# Binder design against chorismate lyase

Target, chorismate lyase from Actinomycetes: MLKYEAPVLSKFFLSQKETDQSLADLGDDDRLFPAYRAVMVSDGTLTQMLSALHLEDIVTRCEENDEGLPDPEQRSWLEIGGEPCIRRRVTLNGASSGRTYVRALSYLYPPRLPAPFLEELSRPGSSLGTQILRSRIPSRRELIWVRRGADSVYSRLYRIIVQDRPAILIQEDFVDIGAPSQ

Starting minibinder: NGKRKLQSLLYEYVEKFYEAFKNGASSEELVKIMQEFHQEFDEIVRKHGIEEEFAQAVLMIIEQVFRQALARN

Predicted starting complex, target first:
């Protein structure tokens, strides 16, 4: 049975102040459906939140899962040098509608991730969010920024800290941010 | 049917919180709105046997909307 808990903020990213700053950087754009402002700074499973917003199952479609080199800014956020990473591109799509809601690009640094986690992630149909949850690795998410891009695309960048070191960098581009059609 | 009711409740209260922002609602009024949401939320989840993950996602969204409204007040 679900209950309201007052300390929900401790489950969202690092702090309320960092959350408020990211929202302030977006301004008061009336085209942004208000629930999406909440989703973009929430630490919950994105597929489930999209499912609730759009009332359809959300499927992950993996477009790339191969070796890649992060650019200098990405390397800085991962706190690595020029080492290769696993580059993973996915889209999050409505199972019924076929609409693409999010395009995600992730860089994973294998030396900071358990081998079983990497093995499971390489399997067809795997999702990064689910594997982090199942792995039970002590980890936390750190929101870096939320920004408005071109053509009303909104993006967030966050990283996943494992054993006090960044292990995964994720950019999610929200490409369908209007109020859901009914 | 139950998921649709819960989604509808979510949108109703997202709008209530948004309008409360615009009208300068007090912290007390915002807490009351959240309490009303919780009562209806619990009833729908119990009555319709909503999947835990879906219900939790709805709750997480509305709680963040509430927190944003409270912080800006």
């Amino acid at each position: 049975m679900l209950k309201y808990e007052a300390p929900v903020l401790s489950k969202f990213f690092l702090s309320q102040k960092e959350t408020d700053q990211s929202l302030a950087d977006l301004g008061d754009d009336d085209r942004l459906f208000p629930a999406y402002r909440a989703v973009m700074v929430s630490d919950g499973t994105l597929t489930q939140m999209l499912s609730a917003l759009h009332l359809e199952d959300i499927v992950t479609r993996c477009e790339e899962n191969d070796e890649g080199l992060p650019d200098p800014e990405q390397r800085s956020w991962l706190e690595i040098g020029g080492e290769p990473c696993i580059r993973r591109r996915v889209t999050l799509n409505g199972a019924s509608s076929g609409r693409t809601y999010v395009r995600a690009l992730s860089y994973l640094y294998p030396p900071r991730l358990p081998a079983p986690f990497l093995e499971e992630l390489s399997r067809p149909g795997s999702s990064l969010g689910t594997q982090i949850l199942r792995s039970r690795i002590p980890s936390r998410r750190e929101l870096i920024w939320v920004r408005r891009g071109a053509d009303s695309v909104y993006s967030r960048l966050y990283r996943i800290i494992v054993q006090d070191r960044p292990a995964i960098l994720i950019q999610e581009d929200f490409v369908d941010i209007g109020a859901p059609s009914q | 049917n139950g998921k649709r009711k819960l989604q509808s409740l979510l949108y109703e209260y997202v709008e209530k919180f948004y309008e409360a922002f615009k009208n300068g609602a007090s912290s007390e009024e915002l807490v009351k709105i959240m309490q009303e949401f919780h009562q209806e939320f619990d009833e729908i989840v119990r009555k319709h046997g909503i999947e835990e993950e879906f219900a939790q996602a709805v709750l997480m969204i509305i709680e963040q909307v509430f927190r944003q409204a409270l912080a800006r007040n």

All structures and binding outcomes described here are computed predictions, not measurements.

## 1. Q56M + Q64M + R72D

With these substitutions, the binder is predicted to bind more weakly than its parent, the starting design. In helix 3, Gln64 lies against the target's Phe12, Ala38 and Val41; methionine keeps Ala38 and trades the others for Ser42. The pose shifts, separating Ile61 from target Val39 and Gln68 from target Leu23. R72D removes a positive charge near the target's Arg37, but the lost packing may outweigh that relief. Position 56 makes no steady contact in either form.

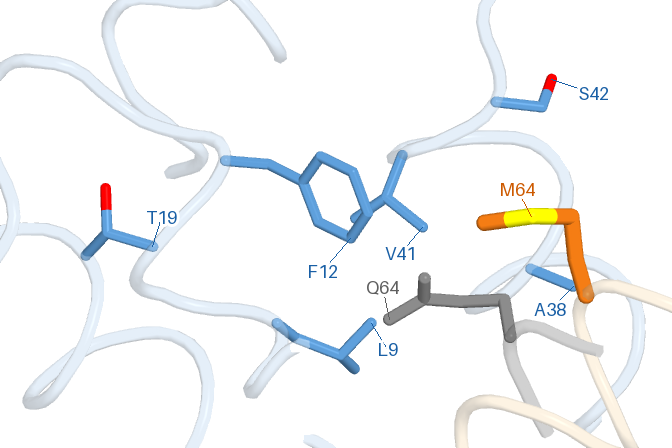
Q64M near target Phe12, Ala38, Val41 and Ser42, with the old side chain gray, the new one orange and target residues blue. Throughout, dashed lines are the polar contacts of just the one model drawn; the text follows the consensus of the predictions, so the two can differ.

## 2. V58N + R67M

Predicted binding is far weaker, and the candidate cannot be placed reliably on the target. Both positions lie in helix 3, where the parent's Val58 grazes target Ala52 and Arg67 rests on target Leu9. Asparagine puts a polar group with low helix propensity beside a nonpolar surface, while methionine removes a charge. Either could be responsible.

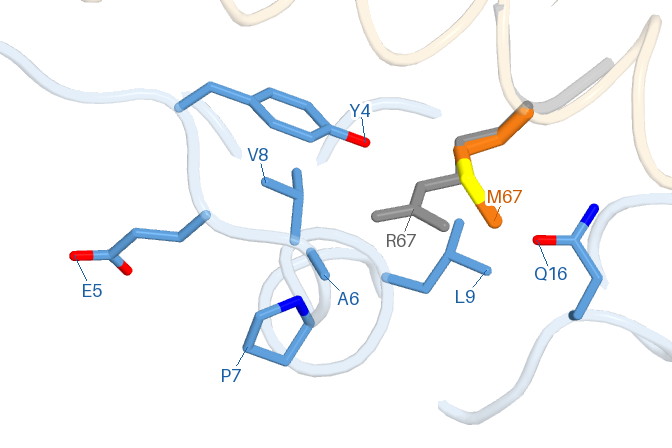
R67M laid onto the parent's pose, near target Val8, Leu9 and Gln16.

## 3. K22Q + M60Q + A69F

This candidate is predicted to bind more tightly and becomes the parent. Only position 60, in helix 3, touches the target steadily: methionine lies on the target's Gly44, whereas glutamine meets its Val8 and Ser42. An amide may suit this partly polar loop region better than a thioether, although Gln22 and Phe69 could contribute indirectly. The gain comes despite Tyr18 losing contact with target Pro34.

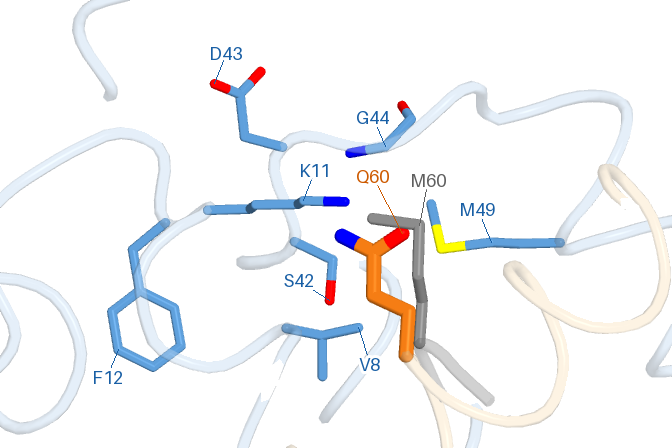
M60Q with target Val8, Ser42 and Gly44.

## 4. Q39E + R67Q

The pair is predicted to bind more weakly, so the parent stays. Position 39, in helix 2, has no steady partner before or after. Arg67 brushes the target's Leu9 and Gln16, while the shorter glutamine only skims its Val8, and the pose shifts. Such light contacts explain little. Both substitutions make the binder more negative, which may matter near an acidic target residue such as Asp43.

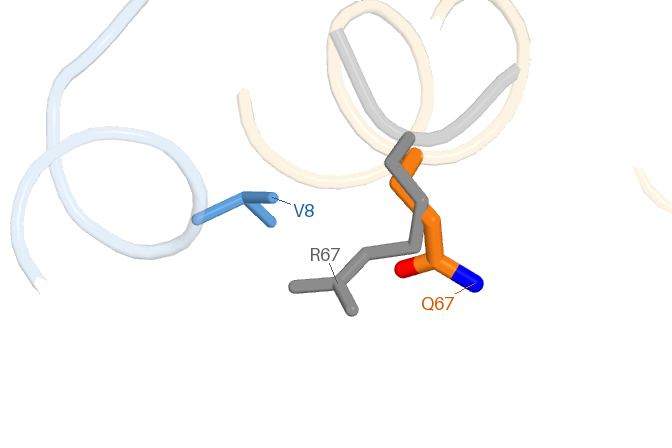
R67Q near target Val8, with the parent laid onto the new pose.

## 5. D42E + A57G

The result is tighter predicted binding, and both substitutions are carried forward. Ala57, in helix 3, sits against the target's Gln48 and Met49; glycine touches these and Ala52 only lightly. Position 42, in helix 2, remains without a steady contact.

The pose shifts, bringing Tyr18 onto target Leu2 and Pro34, though also placing Glu51 near the like-charged target Asp57. Glycine usually destabilizes a helix, but here losing a methyl group may let the binder settle into a better position.

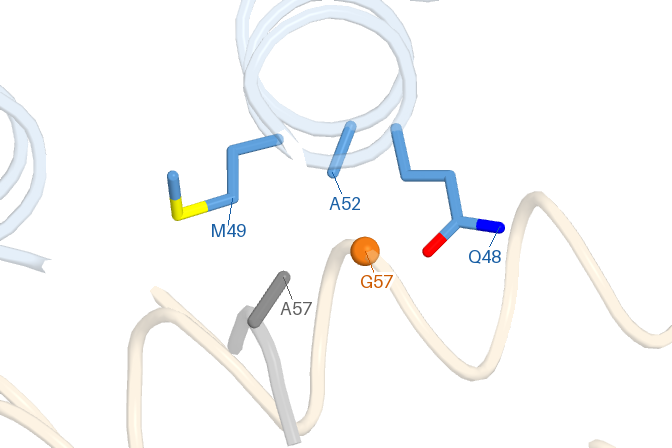
A57G opposite target Gln48, Met49 and Ala52.

## 6. Q60Y + Q64K + Q68L

Replacing these helix 3 glutamines gives a candidate predicted to bind much more weakly. In the parent's current pose, Gln60 hydrogen-bonds to the target's Gln48 and Thr45 backbone. Tyrosine occupies the same area without those bonds. Lys64 retains contact with target Ala38, Val41 and Ser42, but brings a charge to a largely nonpolar patch. Leu68 turns to target Ala38 and Val41, leaving the Val8, Leu9 and Phe12 surface that glutamine covers. Any of these changes could be costly, and none is kept.

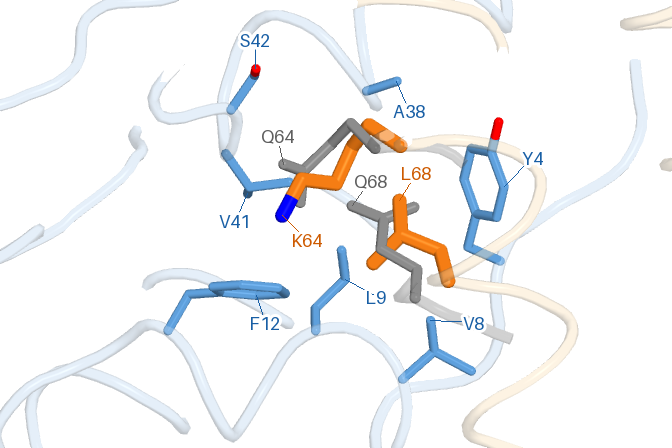
Q64K + Q68L among target Val8, Leu9, Phe12, Ala38, Val41 and Ser42.

## 7. Y11H + E19D

Predicted binding is essentially unchanged, and the parent is retained. In helix 1, Tyr11 touches the target's Leu53 and Pro180 and hydrogen-bonds to the Leu53 backbone. Histidine gives these up and leans on target Phe33. The shorter Asp19 loses glutamate's contact with target Leu2, which Tyr18 also leaves. The new ring contact may compensate, or the lost interactions may simply be worth little.

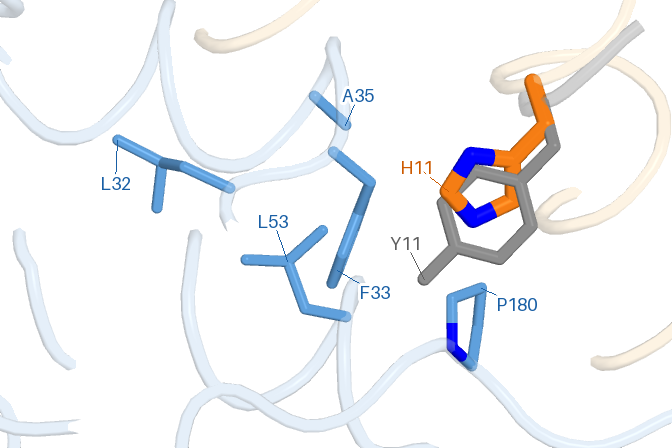
Y11H with target Phe33, Leu53 and Pro180.

## 8. E51K + F54Y

This candidate is predicted to bind far more weakly and is dropped. Lysine at loop position 51 removes the repulsion from target Asp57 but finds no steady partner. In helix 3, Tyr54 keeps phenylalanine's contacts with the target's Ser51, Ala52 and Leu55 and adds a hydrogen bond to the Ala52 backbone. Both changes look helpful, so the contacts do not explain the outcome. One possibility is that the hydroxyl costs more to strip of water than its bond returns.

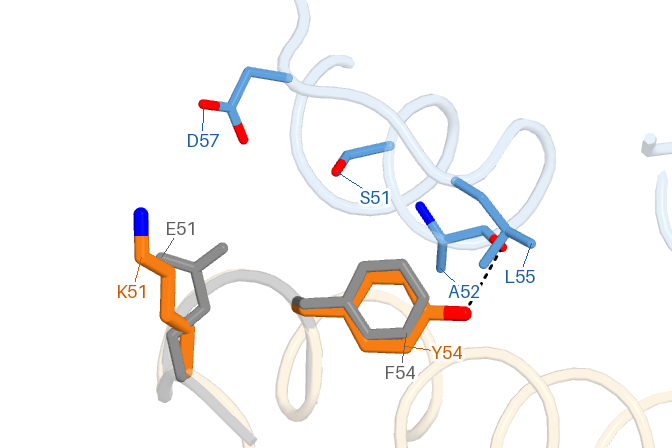
F54Y + E51K beside target Ser51, Ala52, Leu55 and Asp57.

## 9. F21L + Q56K

Weaker binding is predicted, leaving the parent in place. Phe21, in helix 1, covers the target's Glu5 and Val8. Leucine instead contacts target Tyr4, with a backbone hydrogen bond, and Tyr18 loses target Leu2. Position 56 grazes target Gln48 whether it is glutamine or lysine. The clearer change is thus at 21, where a broad ring may fit the surface better than a branched chain.

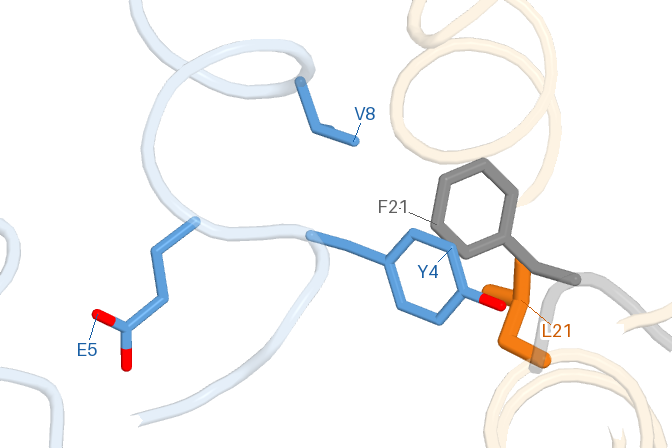
F21L near target Tyr4, Glu5 and Val8.

## 10. V58M + I61V

The candidate is predicted to bind much more weakly, with no dependable pose, and is set aside. The parent's Ile61 reaches from helix 3 into a hydrophobic patch formed by target Val39, Met49 and Leu53. Valine is a carbon shorter and may underfill it, while methionine at 58 may crowd target Ala52. Both candidates that replace Val58 lose a reliable pose, so Ile61 cannot be singled out.

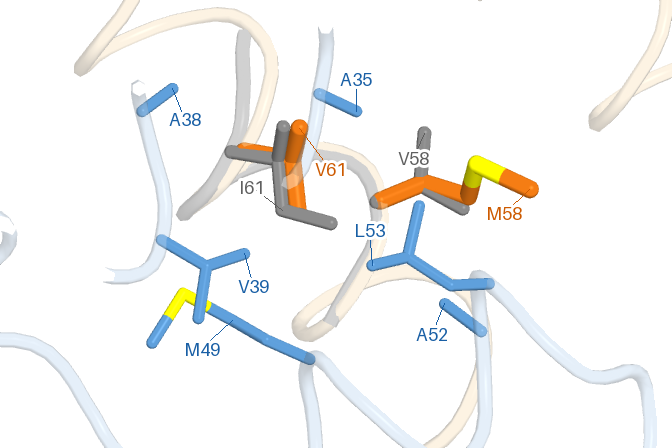
I61V + V58M near target Val39, Met49, Ala52 and Leu53.

## 11. Q7A + F21H

Here predicted binding is far weaker than the parent's, and neither helix 1 substitution is kept. Gln7 hydrogen-bonds to the backbone of target Ala52 and Leu53, near the end of a helix, where carbonyl groups are often free to accept such bonds. Alanine cannot make them and merely touches target Leu55. His21 keeps target Glu5 but loses Val8, and Tyr11 loses its packing against target Leu53. Both ends of helix 1 appear to loosen.

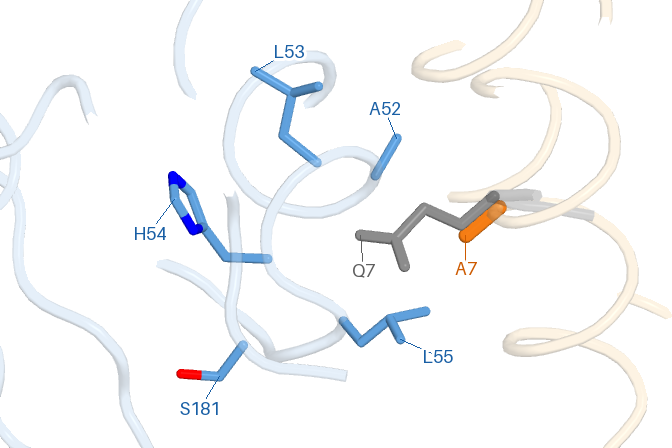
Q7A with target Ala52, Leu53 and Leu55.

## 12. S27N + E63Q

This pair is predicted to bind more tightly and becomes the new parent. Neither position 27 in helix 2 nor position 63 in helix 3 contacts the target steadily, before or after. The change appears at Arg67, which gains a salt bridge to target Asp43 and a backbone hydrogen bond to target Lys11, while Gln68 leaves target Val8. Glu63 sits one helical turn from Arg67, so neutralizing it may free the arginine to pair with the target. A contribution from Asn27 cannot be excluded.

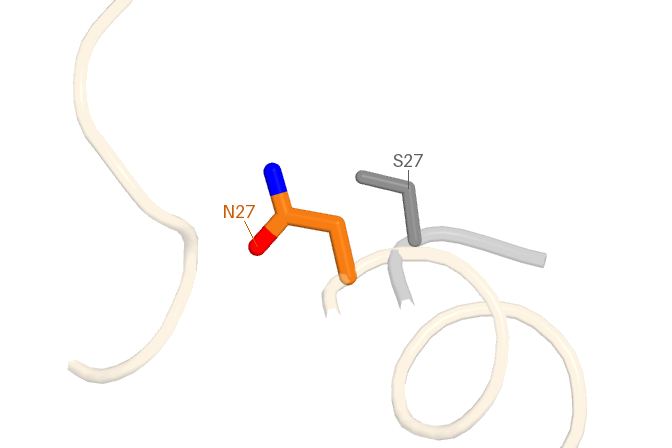
S27N, with no target residue close enough to be drawn.

## 13. F54W + G57S + F69W

The enlarged side chains give much weaker predicted binding and no trustworthy pose, so the parent stays. All are in helix 3. The parent's Phe54 fits against target Ser51, Ala52 and Leu55, and Gly57 lightly meets target Gln48, Met49 and Ala52. Tryptophan and serine could overfill this close approach. Phe69 has no steady target contact, though replacing it could affect the binder itself.

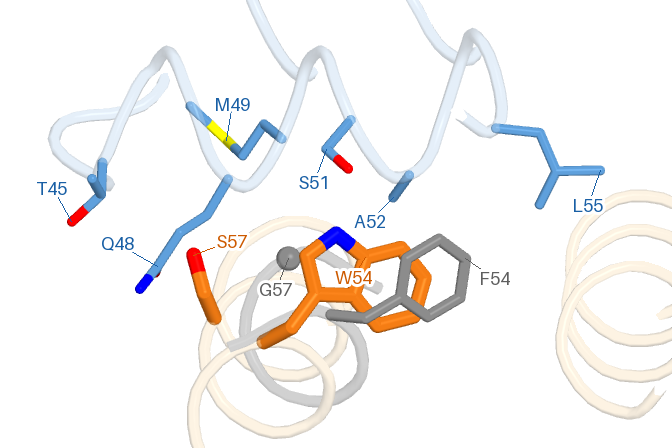
F54W + G57S laid onto the parent's pose, facing target Gln48, Met49, Ser51, Ala52 and Leu55.

## 14. R4V + Q7T + E15V

This candidate is predicted to bind far more weakly; its placement is uncertain, and it is discarded. In the parent, Arg4 and Gln7 flank target Leu55, Gln7 bonds to the backbone of target Ala52 and Leu53, and Glu15 skims target Arg31. Threonine is polar but probably too short to reproduce glutamine's bonds. All the replacements are also β-branched, which may destabilize helix 1.

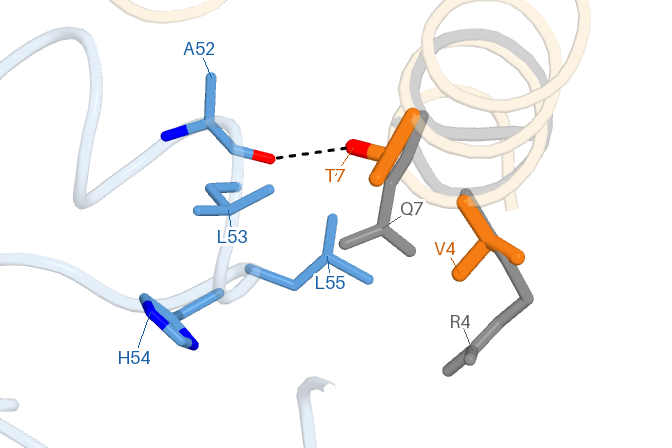
Q7T + R4V near target Ala52, Leu53 and Leu55.

## 15. Y18R + Q60F

Predicted binding is again much weaker, and the parent is kept. Tyr18 in helix 1 rests on target Tyr4 and Pro34 and hydrogen-bonds to target Arg37. Arginine only brushes Pro34 and may be repelled by Arg37. Phe60 keeps target Gly44 and Met49 but, like tyrosine earlier, loses the bonds to Thr45 and Gln48. Gln56 picks up a bond to target Gln48, yet Gln64 loses target Val41, and Arg67 loses its salt bridge and backbone bond.

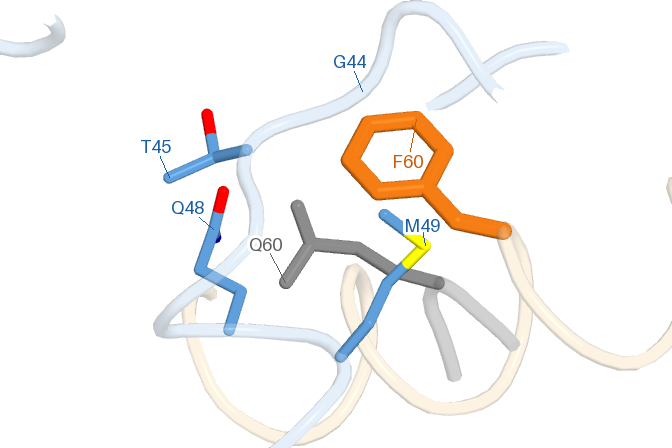
Q60F with target Gly44, Thr45, Gln48 and Met49.

## 16. Q64N + F69W

The candidate is predicted to bind far more weakly and is not carried forward. Gln64 spans the target's Phe12, Ala38, Val41 and Ser42. The shorter asparagine keeps Ser42 and hydrogen-bonds to the Ala38 backbone but loses the nonpolar packing. Gln68 gains target Val41, while Arg67 loses its bond to target Lys11. Side-chain reach seems to matter at 64, although Trp69, which has no steady target contact, also appears in another much weaker candidate and may share the responsibility.

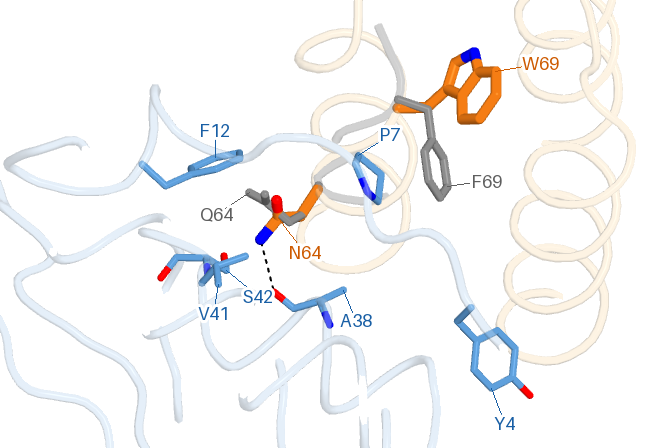
Q64N + F69W with target Phe12, Ala38, Val41 and Ser42.

## What the target asks of a binder

The best design is candidate 12, which carries K22Q + S27N + D42E + A57G + M60Q + E63Q + A69F and is predicted to bind much more tightly than the starting design.

Final sequence: NGKRKLQSLLYEYVEKFYEAFQNGASNEELVKIMQEFHQEFEEIVRKHGIEEEFAQGVLQIIQQVFRQFLARN

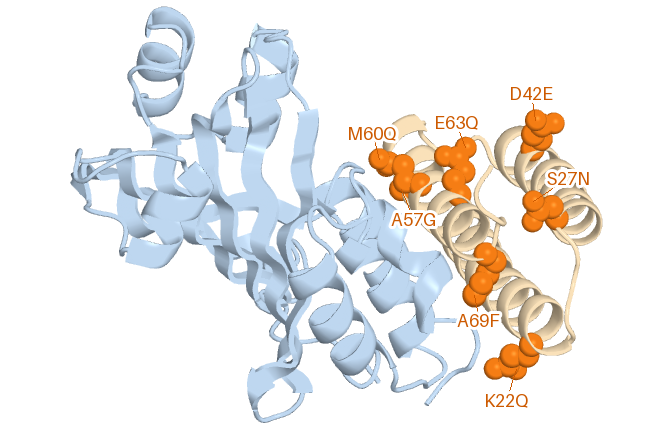
The final complex, with the target pale blue, the binder pale orange and side chains that differ from the start as orange spheres.

Helices 1 and 3 carry the interface. Because the substitutions come in groups, the preference at each position is an inference.

On helix 3, the predictions favor a close nonpolar fit around the target's Met49, Ala52 and Leu53, with Phe54, Gly57, Val58 and Ile61. Further along, they favor long, neutral amides: Gln60 to hydrogen-bond with target Thr45 and Gln48, and Gln64 and Gln68 to lie against the surface around target Phe12. Arg67 pairs with target Asp43, apparently helped by a neutral residue at 63.

On helix 1, they favor Gln7 to reach the backbone of target Ala52 and Leu53, Tyr18 against target Pro34 and Arg37, and Phe21 over target Val8. Position 11 appears to tolerate histidine as well as tyrosine.

The predictions argue against added bulk at 54, 57 or 58, aromatic rings at 60, shorter side chains at 7, 61 or 64, and loss of the charge at 67. A new hydrogen bond alone is no assurance of tighter predicted binding: these candidates do best when the existing packing and polar contacts can be satisfied together.